Mutating a nanobody against a grass leucine-rich repeat protein

The target is a disease resistance R13L4/SHOC-2-like leucine-rich repeat (LRR) domain-containing protein from the grass family, Poaceae, and the sequence used may be just one domain of it. Its binding site combines a face of β-strands with the neighbouring loops, and offers aromatic, aliphatic and polar side chains. All structures and binding effects described here, however plausible, are computed predictions and have not been measured.

Target sequence: MVTELYNLRYLDFSHTKVKQIPASFRKLVNLQVLDLRFSYVEELPLEVTMLTNLRHLHVSAVYEFQERSLNCFSATNIPGNICRLKNLQALQTVSANKDLVSQLGNLTLMRSLAIMKVRQSYIAELWSSLTKMPNLSRLFISAYDMDEILDLKMLKPLPNLKLF

Starting nanobody sequence: QVQLQESGGGLVQAGGSLRLSCAASERIEDLDAVGWFRQAPGREREFLAQILKVGDLTYYAESVKDRTTISRDNAKNTVYLEMNNLNADDTGIYFCAALKYDYDDIAPYYKYWGQGTQVTVSS

Structure prediction before any mutation:
Amino acid sequence: MVTELYNLRYLDFSHTKVKQIPASFRKLVNLQVLDLRFSYVEELPLEVTMLTNLRHLHVSAVYEFQERSLNCFSATNIPGNICRLKNLQALQTVSANKDLVSQLGNLTLMRSLAIMKVRQSYIAELWSSLTKMPNLSRLFISAYDMDEILDLKMLKPLPNLKLF
Amino acid sequence: QVQLQESGGGLVQAGGSLRLSCAASERIEDLDAVGWFRQAPGREREFLAQILKVGDLTYYAESVKDRTTISRDNAKNTVYLEMNNLNADDTGIYFCAALKYDYDDIAPYYKYWGQGTQVTVSS
């Protein structure tokens, strides 16, 4: 039913028992905001990458809890080609991987990014992508796990940034 | 602003049990996450248990999961922490923490913390 609303610009399924995103979501071509935080959705389907007007994508994973952190939720797995959504201004909270990190530099309009499970092996590439985001003002980064150490000392400062 | 108040601390005999309460300035069922932590002198704050609004999902630290229960009572507007078989290592300040998710939040941390309640386990 929701996918028959082609003019829909804002969709908030946060705090719901939604578990699956149907393939018909590709039809929501005018969607600008999608909020799935605190839902049962564990990963986003490829069809979300077709929502080219999307500006704000908010997700979280409630099933991947790490007891050694002060975090109350974790990151969502997303398809590698999400970086084709060049209008994205907010992307939070997503799980890092090499494919995502290699493409993040395409999201030049980013203002707010939350990315978790980052490995030292690609931290420099991640940072290089972040330098292509002149409007980035809010950034959250966390390591792959409690044992992963991220060395940020060699990396250039980013203007207008507050690290959380 | 969510304000949290812990109660139920004090002196407990080894082998005994505790039941801590966390009251909130807002309806407890509107908080996205409520957690319990503790801090012994000279140590880092330690996660114990959390309960999420969605599905009433509960998570426990491995070290205490076999003797600990977190629960929510919406009628009394309270989240409880119950812990059995206490020992001296359980001595510390116990904190209730909460998240009420705001659209503008970026970090996954608990935002609101109580002042804590002291629990002392004697032999």

Residues are numbered sequentially along each chain, without an antibody numbering scheme, and all mutations are in the nanobody. At the start, its CDR3 loop lies across the target's strands, from His56 and His58 to Arg138 and Phe140, and reaches the loop bearing Cys72 and Phe73. CDR1 and CDR2 meet the target's His15, and CDR2 and the framework cover its Val62 to Leu70 region. Each variant is built on, and compared with, the best design so far, called the working design.

Y101F+Y103H, in CDR3, reduces predicted binding. Tyr101 originally hydrogen-bonds to the target's Arg37, and Tyr103 to its His56 and His58. The variant cannot be placed reliably on the target, so its contacts are unknown. Later variants do well without either hydroxyl, so losing those groups is unlikely to be the whole explanation.

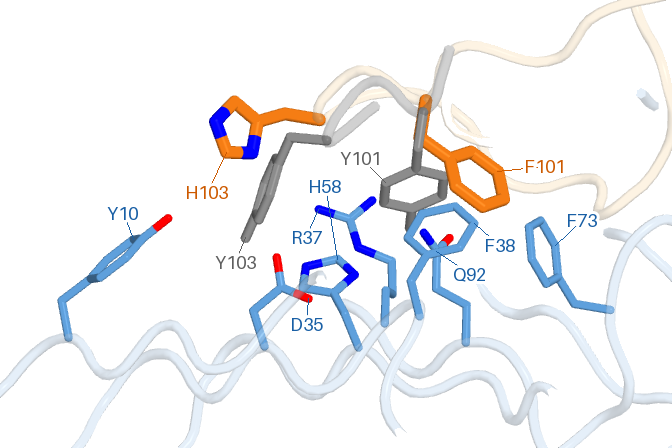
Y101F+Y103H near the target's Arg37, Phe38 and His58, with old side chains in gray, new ones in orange and target residues in blue. Here and below, any dashes link polar atoms that lie close in one sampled model; some don't hold up in repeat predictions, and the text doesn't count them.

K53R, in CDR2, is predicted to be beneficial. Lysine and arginine both rest against the target's His15, but the flat guanidinium group may suit a histidine ring better. Elsewhere, the nanobody's Leu57 gains contact with the target's Val62, and its Ile106 with the target's Gln92. Arg53 enters the working design.

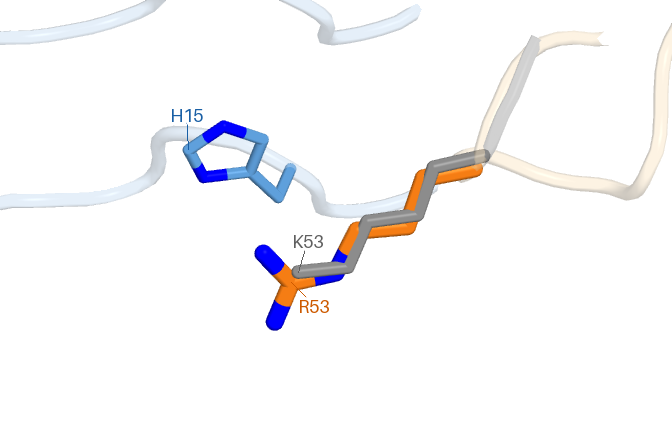
K53R beside the target's His15.

R53N+Y103L+P108Y is predicted to bind far more weakly, and yields no dependable model of the complex. Arg53 and Tyr103 previously touch the target's His15 and His58, respectively. Pro108, in CDR3, nestles among the target's Asn71, Phe73, Met116 and Phe140, with a backbone hydrogen bond to Cys72. A tyrosine may be too bulky there, though any of the three mutations could be responsible.

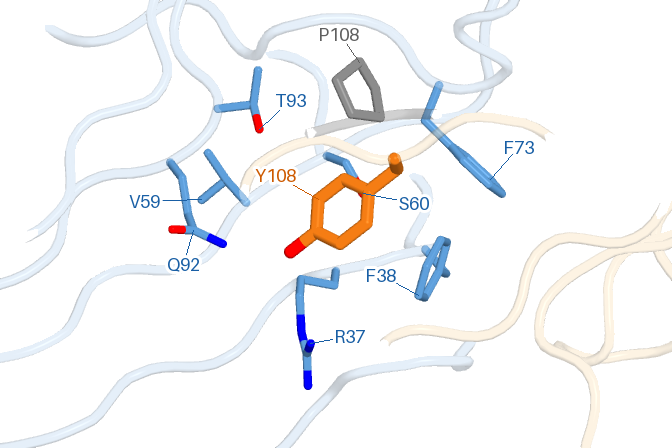
P108Y with the target's Phe38, Ser60, Phe73 and Gln92.

L99G+Y109D, in CDR3, is expected to hurt. Leu99 lies against the target's Phe38, Cys72 and Phe73, and Tyr109 against its Asn71 and Phe140. The new arrangement is uncertain, but glycine removes a hydrophobic side chain and aspartate brings charge to an aromatic surface, either of which could be costly.

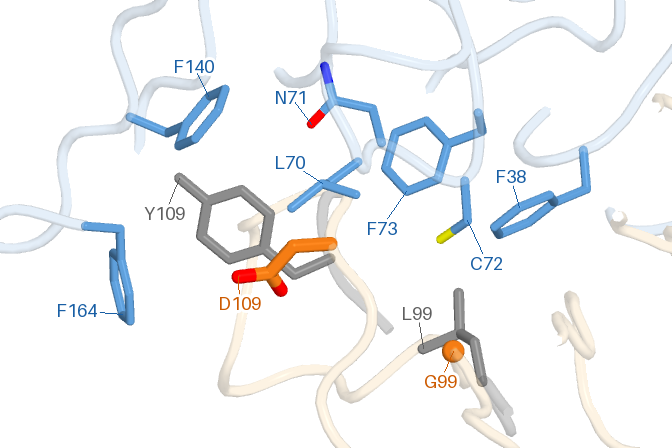
L99G+Y109D with the target's Phe38, Asn71, Phe73 and Phe140.

With Y101Q+I106V, predicted binding is improved. Position 101 leaves the target's Arg37 and Phe38 for Phe73. The smaller Val106 keeps the target's Ala114, Arg138 and Phe140 but gives up Gln92, Leu139 and Phe164. In CDR2, Val54 gains the target's His15 and Thr16, while the nanobody's Gln50 and Asp104 lose hydrogen bonds. Smaller side chains may let the nanobody settle differently, but the contacts do not clearly account for the gain. Both mutations are carried forward.

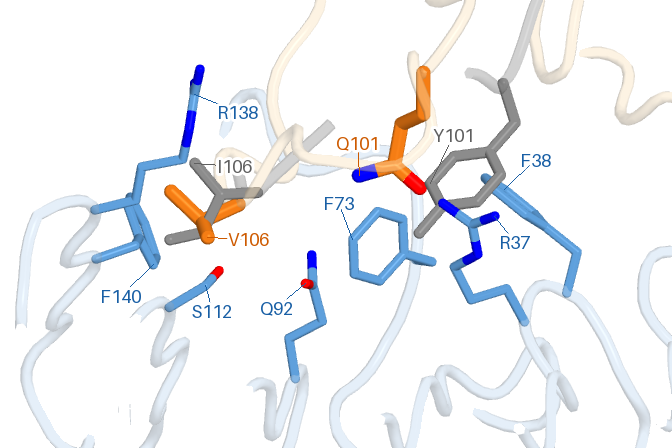
Y101Q+I106V with the target's Arg37, Phe38, Phe73, Arg138 and Phe140.

Q50N+Y103F+Y110F leaves predicted binding essentially unchanged. Shortening Gln50, in CDR2, removes its contact with the target's Phe65, while position 110, in CDR3, still touches the target's Cys72. Phe103 loses the hydrogen bond to the target's His56, but lies against Val33, His56 and His58 and bonds to His58 through its backbone. Gains and losses may cancel, and the variant is not kept.

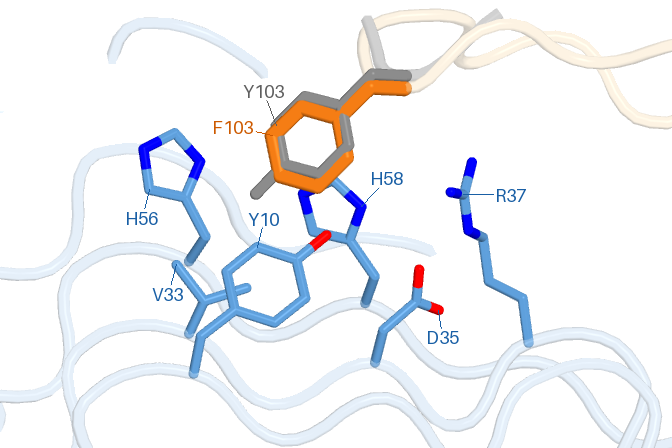
Y103F beside the target's Val33, His56 and His58.

The predicted effect of Q101M+D105L+Y110H, all in CDR3, is strongly negative. Beforehand, Gln101 touches the target's Phe73, the Asp105 backbone bonds to its Gln92, and Tyr110 touches its Cys72. No trustworthy placement emerges afterwards, so the cause remains open.

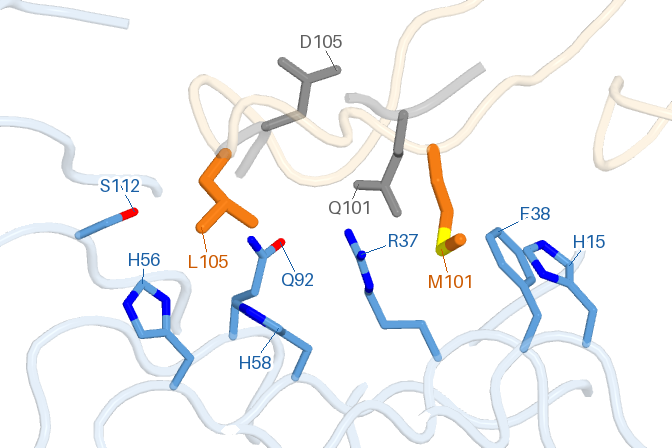
Q101M and D105L with the target's Arg37, Phe38, His58 and Gln92.

Q101V+V106I+P108M is predicted to be highly deleterious. Val101 meets the target's Phe38 instead of Phe73, and Ile106 regains its Gln92 and Leu139 but loses Ala114. Met108 keeps the backbone bond to the target's Cys72 and the contact with Phe73, yet trades Asn71, Met116 and Phe140 for Phe38 and Ser60. Both variants that replace Pro108 fare poorly, suggesting that its compact, rigid ring matters, although neither isolates it.

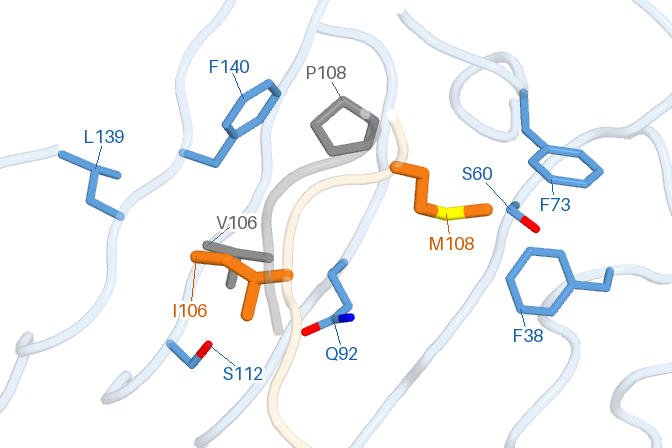
V106I and P108M with the target's Phe38, Ser60, Phe73 and Phe140.

Y59L, in CDR2, lowers predicted binding. Leucine still touches the target's Phe65, but has no hydroxyl to hydrogen-bond to the backbone of the target's Val62 as tyrosine does. The nanobody's Gln50 also loses contact with Phe65. The site therefore seems to reward a ring and a polar tip together.

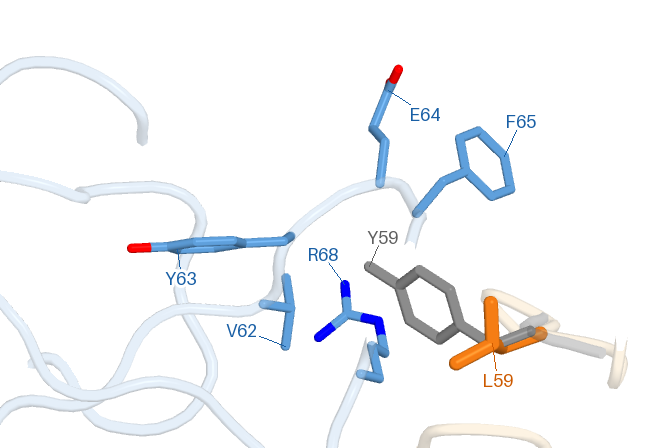
Y59L beside the target's Val62 and Phe65.

R53S+Y103W+Y109A is expected to hurt considerably. Ser53 only grazes the target's His15, and Ala109 gives up the target's Phe140, merely brushing Asn71. Trp103 covers the target's Val33, His56 and His58 without the hydrogen bond to His56, and Pro108 slips away from the target's Met116.

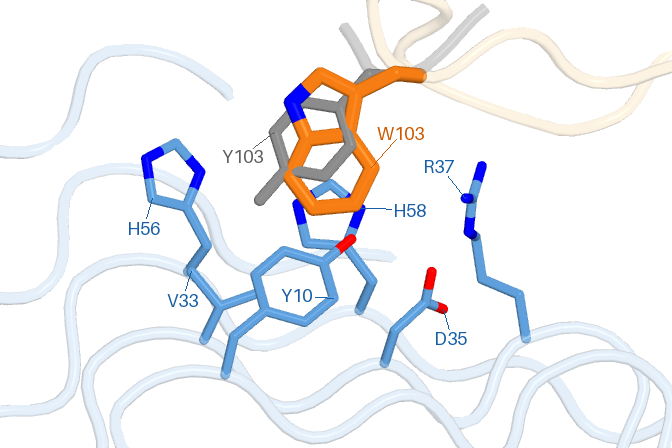
Y103W, one of the three mutations, with the target's Val33, His56 and His58.

Y103W alone is predicted to be neutral. The larger ring adds contact with the target's Val33 and Arg37, perhaps offsetting the lost bond to His56, and Tyr103 stays in the working design. This result suggests that the previous variant suffers from trimming position 53, position 109 or both.

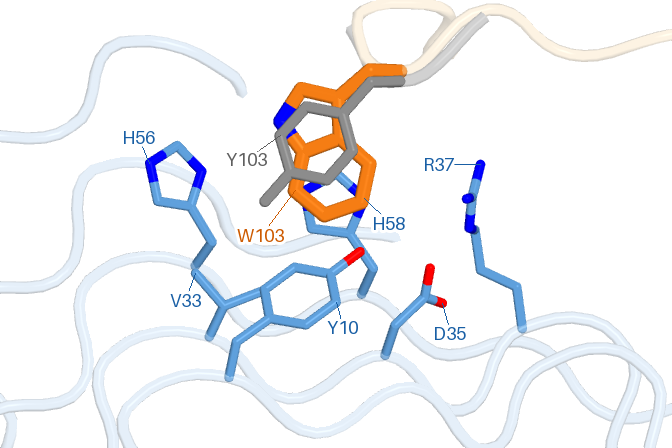
Y103W with the target's Val33, Arg37, His56 and His58.

G55I, in CDR2, has a negative predicted effect. Isoleucine makes firm contact with the target's Lys17, which glycine scarcely reaches. In CDR3, however, Tyr103 loses its hydrogen bond to the target's His56, and Asp105 its bond to the target's Gln92. The added bulk may shift the whole nanobody, or the loop may need the backbone freedom of glycine.

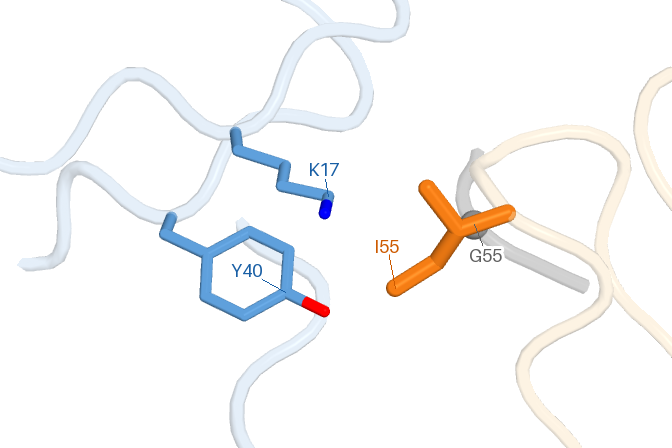
G55I near the target's Lys17 and Tyr40.

With L52E+L57V+V106P, predicted binding is greatly reduced, and the complex cannot be modelled with confidence. Both CDR2 leucines previously lean on the target's Val62, a nonpolar partner poorly suited to glutamate. Proline could also distort CDR3 where Val106 meets the target's Ala114, Arg138 and Phe140. These possibilities cannot be separated.

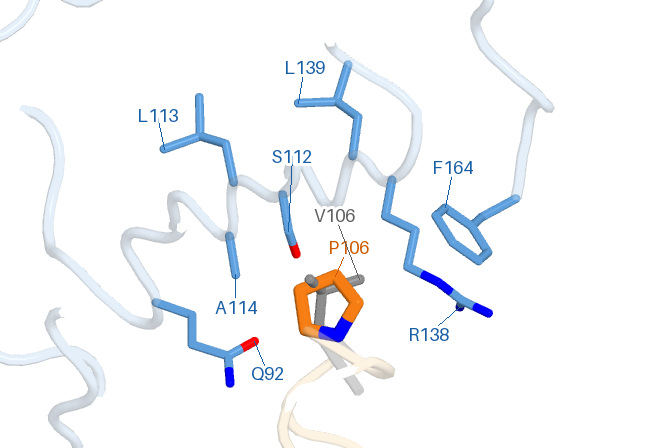
V106P with the target's Ala114, Arg138 and Leu139.

Y103F+A107N+Y109W, in CDR3, is predicted to bind more tightly. Phe103 again lies against the target's Val33, His56 and His58, with a backbone bond to His58. Ala107 only skims the target, and Asn107 makes no lasting contact. Trp109 keeps the target's Phe140, adds Leu70 and Asn71, and hydrogen-bonds to Asn71. Its broad ring and NH donor make it a plausible source of the gain, though it is never tested alone. All three mutations join the working design.

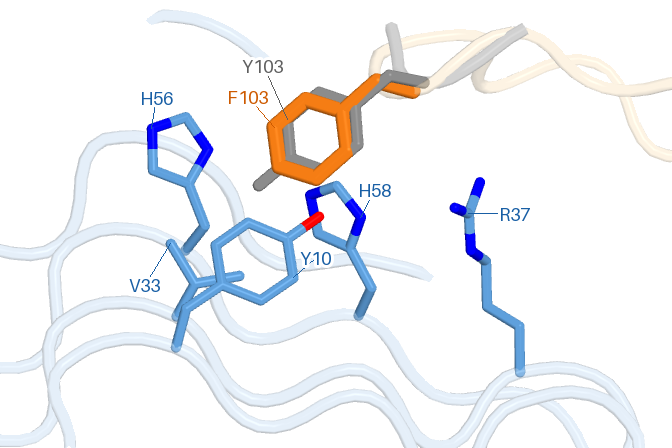
Y103F with the target's Val33, Arg37, His56 and His58.

D104R, in CDR3, weakens predicted binding. Aspartate sits loosely near several target residues, including His56, His58 and Arg138, whereas arginine just brushes Ser112 and Arg138. The nanobody's Asp102 also loses its backbone bond to the target's Arg37. Repulsion from the target's Arg138 is a reasonable explanation.

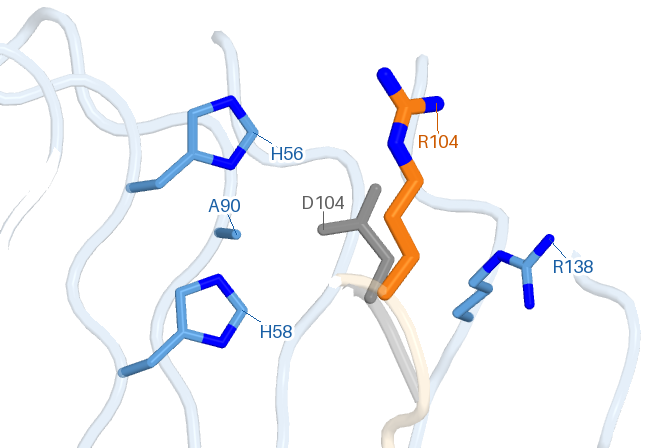
D104R near the target's His56, His58 and Arg138.

The best design overall carries K53R+Y101Q+Y103F+I106V+A107N+Y109W. Its predicted binding is greatly improved over the start, and its interface is modelled with moderate confidence.

Final nanobody sequence: QVQLQESGGGLVQAGGSLRLSCAASERIEDLDAVGWFRQAPGREREFLAQILRVGDLTYYAESVKDRTTISRDNAKNTVYLEMNNLNADDTGIYFCAALKQDFDDVNPWYKYWGQGTQVTVSS

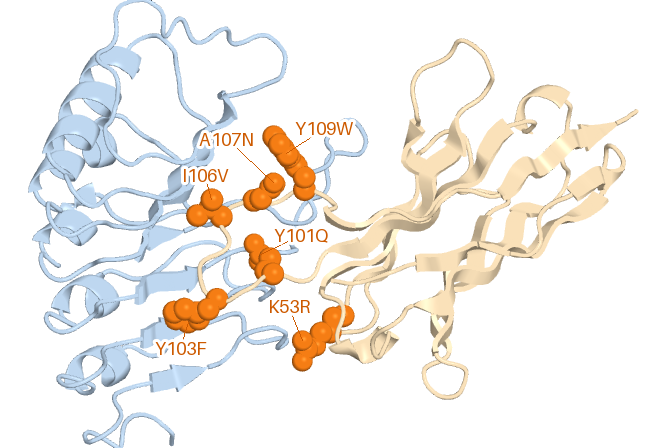
The final complex, with the target in pale blue, the nanobody in pale orange and side chains that differ from the start as orange spheres.

The predictions favor a CDR3 that covers the target's nonpolar patches: Leu99 against Cys72 and Phe73, valine at 106 by Ala114 and Phe140, Pro108 between Phe73 and Phe140, and a large aromatic at 109 beside Leu70 and Asn71. Position 103 accepts tyrosine, phenylalanine or tryptophan over the target's His56 and His58, and glutamine serves at 101. Many of these preferences are inferred from combined mutations. Single mutations give firmer support for arginine at 53 against the target's His15, glycine at 55, tyrosine at 59 bonding to the target's Val62 backbone, and aspartate at 104. The predictions disfavor bulk at 55 and positive charge near the target's Arg138 and, less certainly, replacing Pro108, disturbing the leucines at 52 and 57, or shrinking the side chains at 53, 99 and 109.